Side-chain changes in a nanobody designed against ClpS

The starting design was a 122-residue nanobody (VHH) modelled against the ATP-dependent Clp protease adapter protein ClpS from Roseibium. All structures and binding outcomes here came from computation, and none from measurement. Residues are numbered sequentially along each chain, without an antibody numbering scheme.

Target: MSDTNLKPRTKPRIKAERPKLYRVVLLNDDFTPREFVVMVLKGEFRLDSSQAEIVMLTAHQKGACVVSVYPKDVAETKADRAVAAAQKHGYPLQFTVEPEE

Starting design: QVQLQESGGGLVQAGGSLRLSCAVSGSTLSYHNVGWYRQAPGKQREFVASITRSGKTSYRDSVKGRFTISRDNAKNTVYLQMNSLKPEDTAVYYCNARYLDRSDGLSAKKYWGQGTQVTVSS

The two are predicted to dock like this:
Amino acid sequence: MSDTNLKPRTKPRIKAERPKLYRVVLLNDDFTPREFVVMVLKGEFRLDSSQAEIVMLTAHQKGACVVSVYPKDVAETKADRAVAAAQKHGYPLQFTVEPEE
Amino acid sequence: QVQLQESGGGLVQAGGSLRLSCAVSGSTLSYHNVGWYRQAPGKQREFVASITRSGKTSYRDSVKGRFTISRDNAKNTVYLQMNSLKPEDTAVYYCNARYLDRSDGLSAKKYWGQGTQVTVSS
């Protein structure tokens, strides 16, 4: 704790507990258009164009790809909204949420 | 090897009901996200309903309120209860299971059933 250690008369550093994190995982399907997948990744998960393309292509190649990491309730809400957007277009786009570790 | 077997299809009059089953063998259903898809002649296969490992459901807008997907992990089976059937629901119905594989990085395995015919007459 050298850079966070204070001299004996000074205040200790306040430590914040990090929330348990969950990863949102995109699951590939053969029916959702690639452009729609990219749009959801950018719109709901705030990826830029190159990040969204990489995630989409990785999921196509391996069947799945991690999209991003959030606290549990945020990850679940974002995944639910992304699936709902796909549902309105009749697409089977799916995301799953799992502990990061 | 994981296999999916659909059953419960048939001929029904408009307004009627059917319950489809998707039995999973060779793995434990509790590890899978499962979906129902359908394909009418001359059309592409389209999403109908899905249920995640945790039990969250999603539906195509045109079936929402009429169809209900459910899972029974003890029986290793997913169901699609189809009520208020319309001629437009006529199709071969397929179940699909997806399982995340972490044994060598992150990937996903997917499996399809053989399909079951649903025919809705006027």

The binder's framework residues Y37, R45, F47 and W112 enclosed target loop residues F31, Y91 and P92. In CDR2, S50 and the Y59 backbone hydrogen-bonded to target Q94 and Q87, and K56 formed a salt bridge with target D80. CDR3 laid L100 and L106 over target strand residues L27, V25 and C65, hydrogen-bonded to the target backbone through R98 and A108, and paired R102 and K110 with target E98 and D30. Each variant changed the binder and was compared with the best design so far, which was replaced only where stated.

With S58D+Y59R, the target was predicted to be held more weakly. In CDR2, S58 had grazed target V83, Q87 and Q94, and the Y59 backbone had bonded to target Q87. The variant could not be placed reliably, so the effect of either new charge remained unclear.

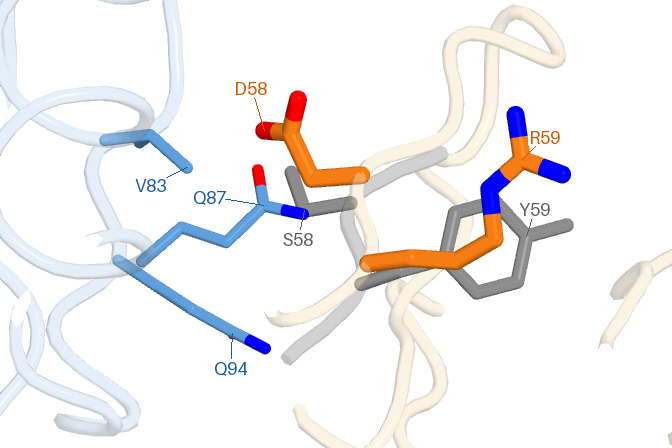
S58D+Y59R near target V83, Q87 and Q94, with old side chains gray, new ones orange and target residues blue, as in all close-ups. Each close-up shows one of several predicted models, with close polar atoms joined by dashes; a bond that most other predictions lack is treated as absent in the text.

Predicted binding of the S50L+T52I variant was essentially unchanged. L50 replaced a hydrogen bond to target Q94 with nonpolar contact, while I52 lost the faint touch that threonine had made there. Binder N33 picked up a hydrogen bond to the same glutamine, which may have compensated.

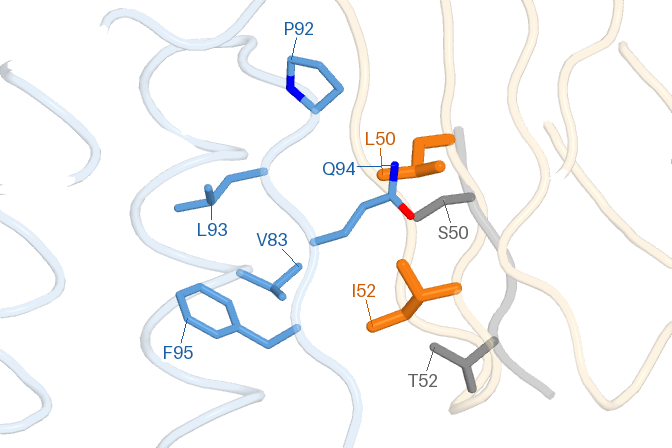
S50L+T52I beside target P92, L93 and Q94.

The S107Y change likewise preserved predicted binding. Serine and tyrosine at this CDR3 position both rested against target K62, and the ring found no further partner, suggesting room for bulk but little reward for it.

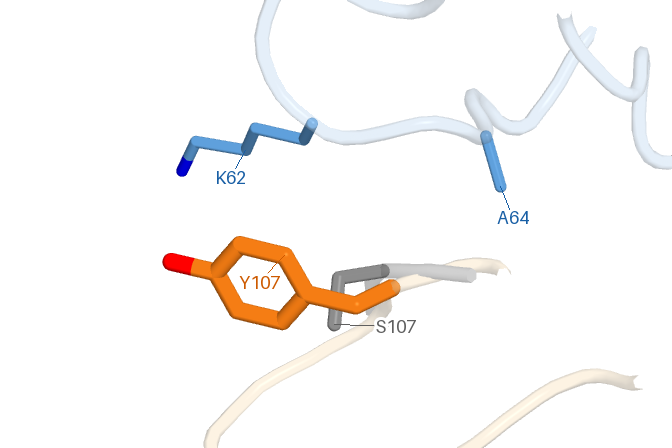
S107Y with target K62 and A64.

All told, the N33M+A108T variant was predicted to bind no differently. In CDR1, M33 settled against target L27 and Q94, whereas asparagine had only brushed L27 and T96. In CDR3, T108 kept alanine's backbone hydrogen bond to target K62 and added a bond to the backbone of target G63, yet the extra contacts brought no net gain.

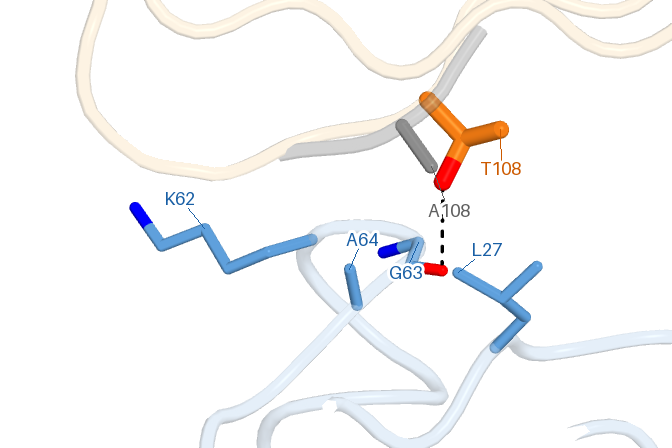
A108T with target L27, K62, G63 and A64.

The binder bearing R98K bound better in the prediction and became the best design so far. Lysine kept the hydrogen bond from CDR3 to the backbone of target N28 but gave up arginine's contact with target Q94, and binder S58 gained a hydrogen bond to target Q87. The slimmer cationic group may have let CDR2 settle more favorably.

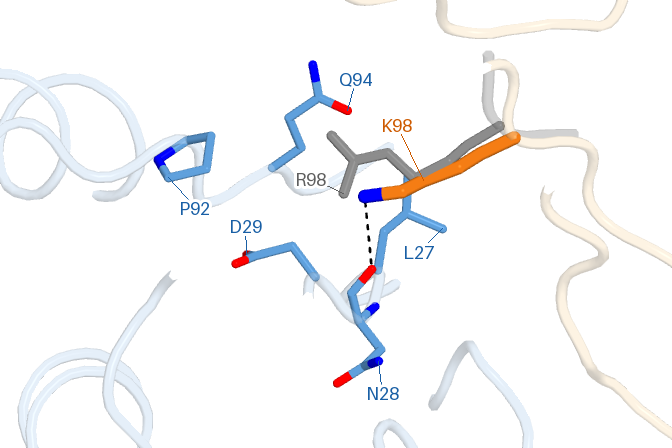
R98K among target L27, N28, D29 and Q94.

T57N+S58W made no appreciable difference to predicted complex formation. N57 lost threonine's marginal contact with target Q87, and W58 exchanged serine's hydrogen bond for a ring lying against target V83 and Q87. Nonpolar contact along this helix seemed to roughly offset the lost bond.

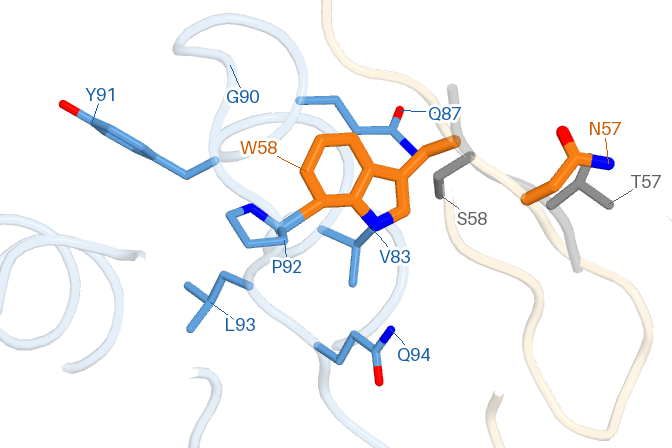
T57N+S58W near target V83, Q87 and Q94.

With N33Y+A108K, the target was predicted to be held far more weakly, and no dependable complex emerged. N33 had skimmed target L27, Q94 and T96, while A108 had sat against target G63, backbone-bonded to K62. A long, charged lysine may have fitted poorly so near the target backbone, but the tyrosine could also have contributed.

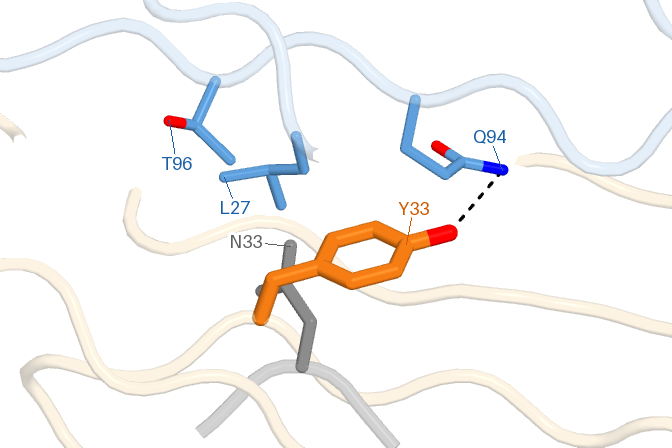
N33Y with target L27, Q94 and T96.

Predicted binding of the L106D variant was severely impaired. Leucine had covered target V25 and C65, and with aspartate the binder's position became uncertain. This single change suggested that the nonpolar strand surface needed a hydrophobic partner, since a carboxylate would shed water there with little in return.

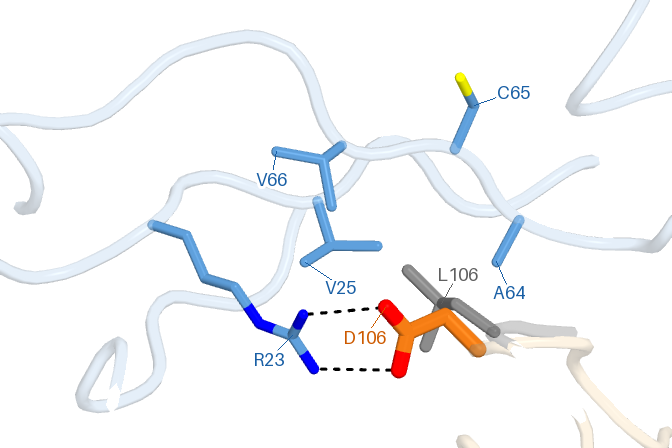
L106D near target R23, V25, C65 and V66.

S50H+R102K enhanced predicted binding, and both changes were carried forward. H50 kept a hydrogen bond to target Q94 and added ring contact with it. K102, like arginine, formed a salt bridge with target E98 while lying near the like-charged target R23. The added contact pointed toward histidine, although neither change was tested alone.

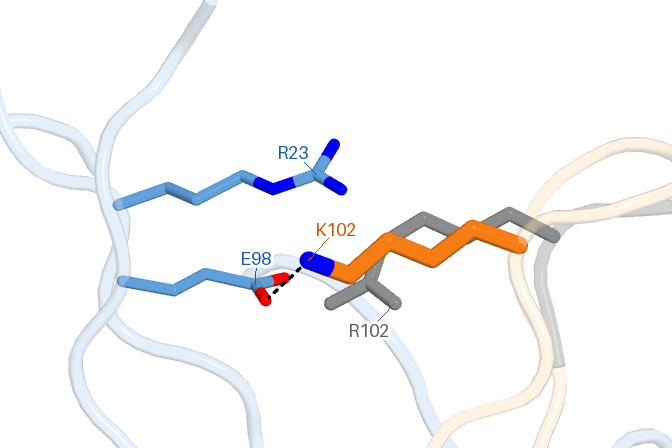
R102K with target R23 and E98.

Overall, the K98L+K110Y variant was predicted to bind much more weakly. L98 leaned on target L27 but could not hydrogen-bond to the N28 backbone, and Y110 merely grazed target N28 in place of the salt bridge to D30. Removing both polar links from CDR3 to this acidic target loop was the likely cost.

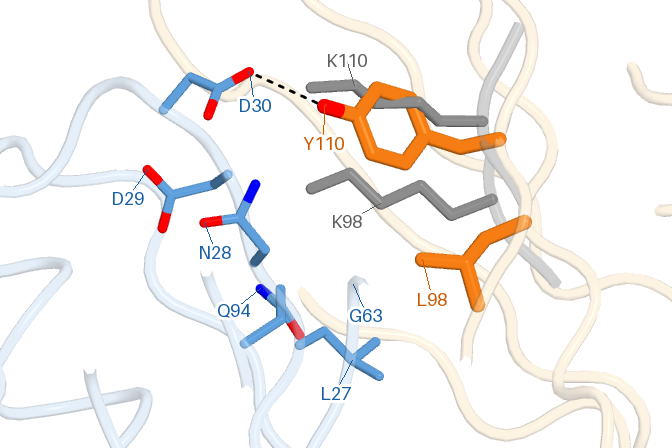
K98L+K110Y with target L27, N28, D30 and G63.

The binder bearing H50S+K98L underperformed the best design so far in the prediction. The restored S50 scarcely reached target Q94, and L98 again traded the bond to target N28 for contact with L27. With K110 intact the loss was smaller than before, but it could not be divided between the two changes.

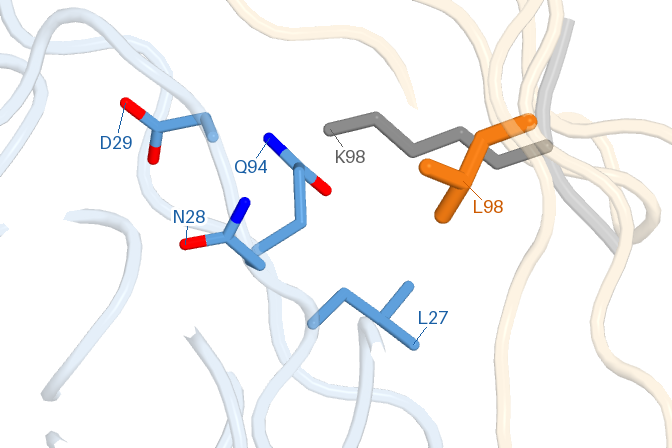
K98L with target L27, N28 and Q94.

S103G+A108V brought a large predicted loss in complex formation. Neither serine nor glycine at CDR3 position 103 had a stable target partner. V108 still met target G63, but the backbone bond to target K62 disappeared, as did binder S107's contact with that lysine. Either valine's bulk or glycine's flexibility could have unsettled the loop.

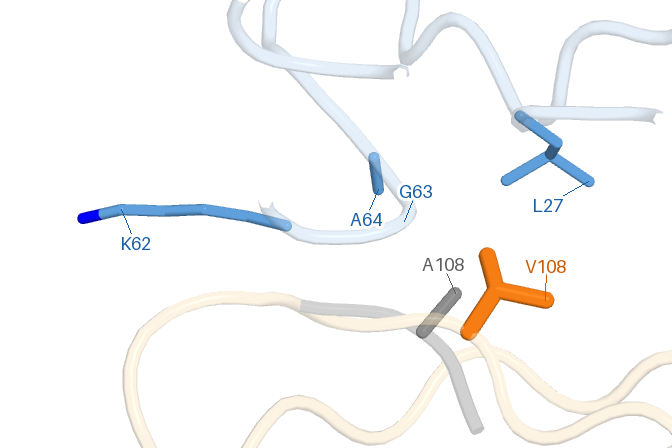
A108V with target K62, G63 and A64.

With A108V alone, the target was again predicted to be held far more weakly, so valine sufficed for a large loss. The backbone bond to target K62 survived and V108 reached target G63 and A64, but binder L106 left target C65 and binder S107 left K62. Branching apparently displaced the neighbors; the similarly shaped threonine may have been tolerated because its hydroxyl could bond to the target backbone.

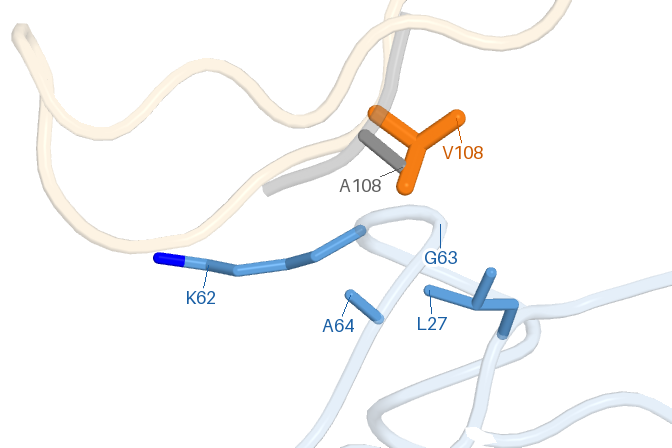
A108V amid target L27, K62, G63 and A64.

Predicted binding of the L106M+A108M variant was impaired. M106 gave up leucine's hold on target V25 and C65 and only brushed R23 and A64. M108 kept the backbone bond and extended to target L27, but binder S107 again lost target K62. The added reach did not appear to repay the looser fit of its neighbors.

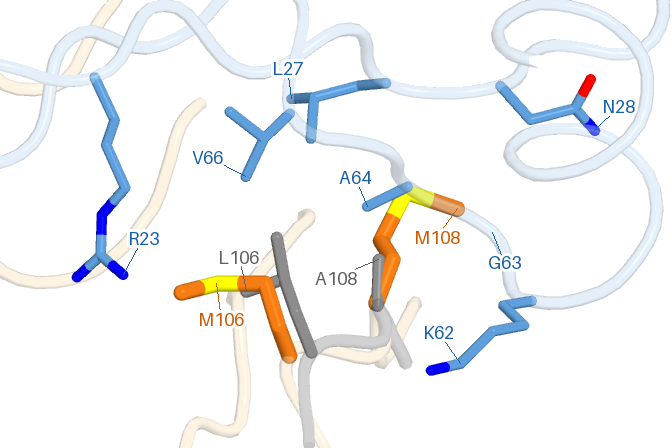
L106M+A108M near target R23, L27, K62, G63 and A64.

R53H+K98R diminished predicted binding. CDR2 position 53 touched target T96 only lightly with either side chain. R98 kept the bond to the target N28 backbone and added contact with L27, so the contacts did not explain the loss, though it agreed with the earlier preference for lysine.

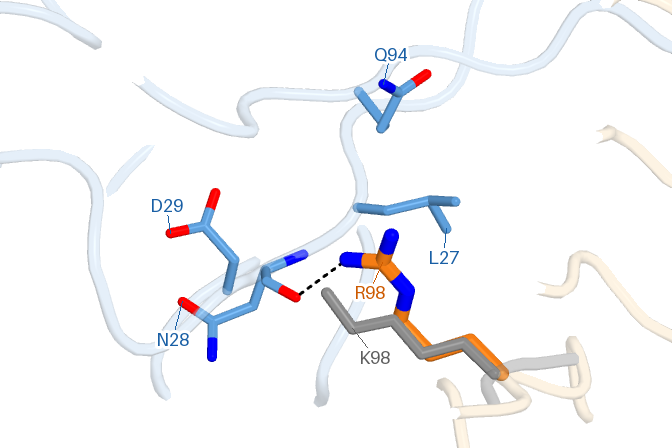
K98R with target L27, N28 and Q94.

On balance, the N33F+Y59N variant was predicted to bind more strongly, and it became the best design so far. F33 lay against target L27 and T96, where asparagine had made only glancing contact with L27 and Q94, and binder H50 gained contact with target P92. Position 59 remained marginal at target Q87. A ring covering the strand surface was a plausible cause, though it was not isolated.

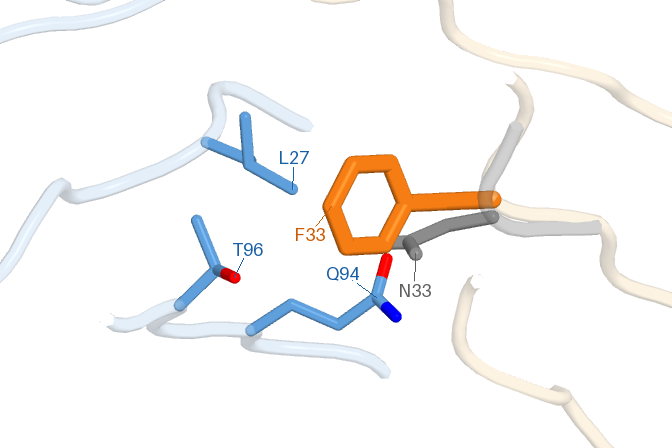
N33F with target L27, Q94 and T96.

The binder bearing K56Y+L106Q fell far below the best design so far in predicted binding. Y56 lost the salt bridge to target D80, and Q106 replaced leucine's close fit on target V25, A64 and C65 with scattered light touches. This echoed the result with aspartate at 106, although the lost charge pair may have mattered too.

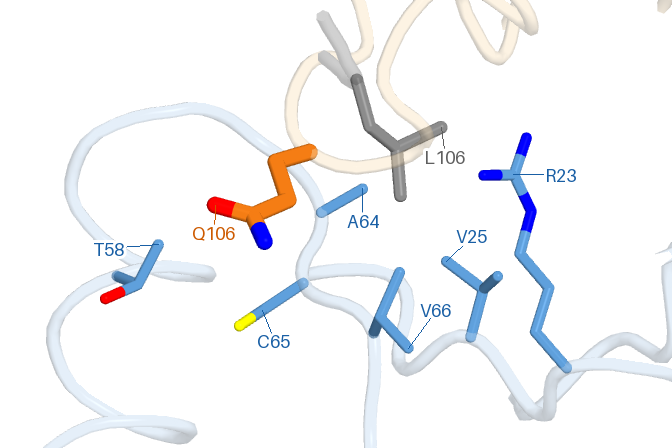
L106Q near target V25, A64, C65 and V66.

R53S+K110Y caused a large predicted loss in complex formation. R53 had by then formed a salt bridge with target E98, which serine could not reach. Y110 lay against target N28 and G63 and bonded to their backbones, but forfeited the salt bridge to D30. These neutral contacts apparently could not replace two charge pairs.

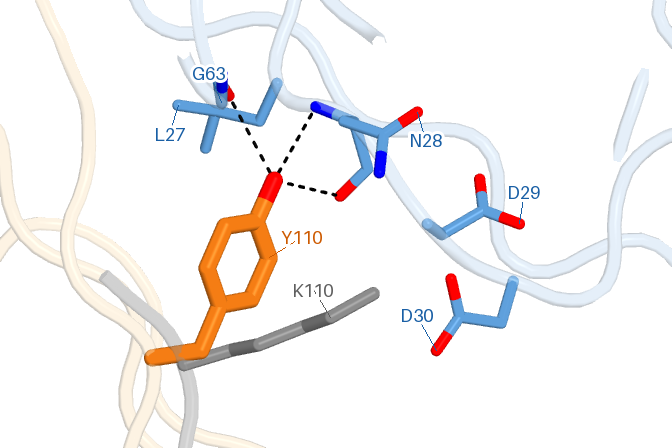
K110Y with target N28, D30 and G63.

With L106I, the target was predicted to be held about as tightly, and leucine was retained. Isoleucine shifted from target V25, A64 and C65 to R23, A64 and V66. A branched hydrocarbon of the same size seemed able to cover this surface in either arrangement.

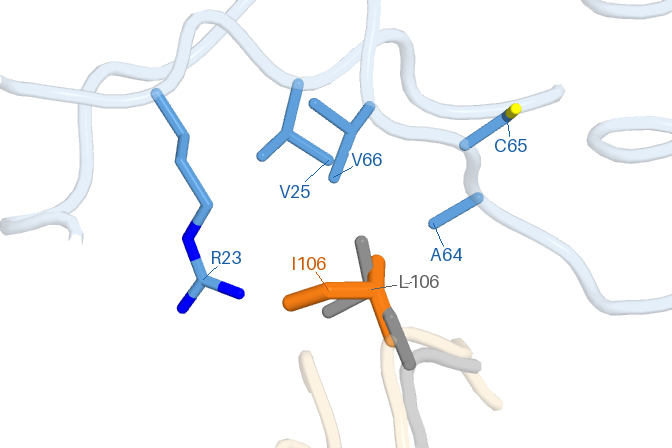
L106I with target R23, V25, A64, C65 and V66.

The best design overall carried N33F+S50H+Y59N+R98K+R102K. It was predicted to bind far better than the starting design, with a confidently modelled interface.

Final design: QVQLQESGGGLVQAGGSLRLSCAVSGSTLSYHFVGWYRQAPGKQREFVAHITRSGKTSNRDSVKGRFTISRDNAKNTVYLQMNSLKPEDTAVYYCNAKYLDKSDGLSAKKYWGQGTQVTVSS

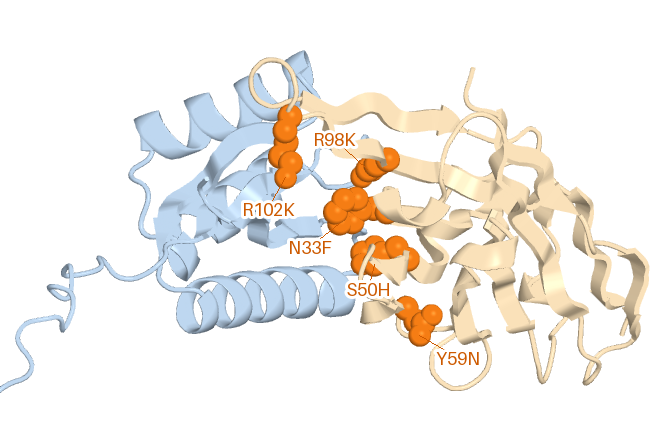
The final complex, with the target pale blue, the binder pale orange and the side chains that differ from the start as orange spheres.

For this target, the predictions favored a binder with hydrophobic cover over the strands and positive charges facing the acidic residues. The clearest preferences, from single changes, lay in CDR3: leucine or isoleucine at 106 near target A64, alanine over valine at 108 against target K62 and G63, and lysine over arginine at 98, bonded to the target N28 backbone. Paired changes supported F33 on target L27 and T96, H50 on target P92 and Q94, and keeping the salt bridges from binder K110 to D30, K56 to D80 and R53 to E98. Binder K102 also paired with target E98. The framework contacts of Y37, R45, F47 and W112 around target F31, Y91 and P92 were present in the final design, but these residues were never varied.

Binder position 107 accepted tyrosine, and in paired changes 58 accepted tryptophan and 108 threonine, all without predicted gain. The predictions argued against polar or acidic residues at 106, valine or long side chains at 108, leucine at 98, and exchanging the salt-bridging residues for neutral ones, even where the replacement made more contacts.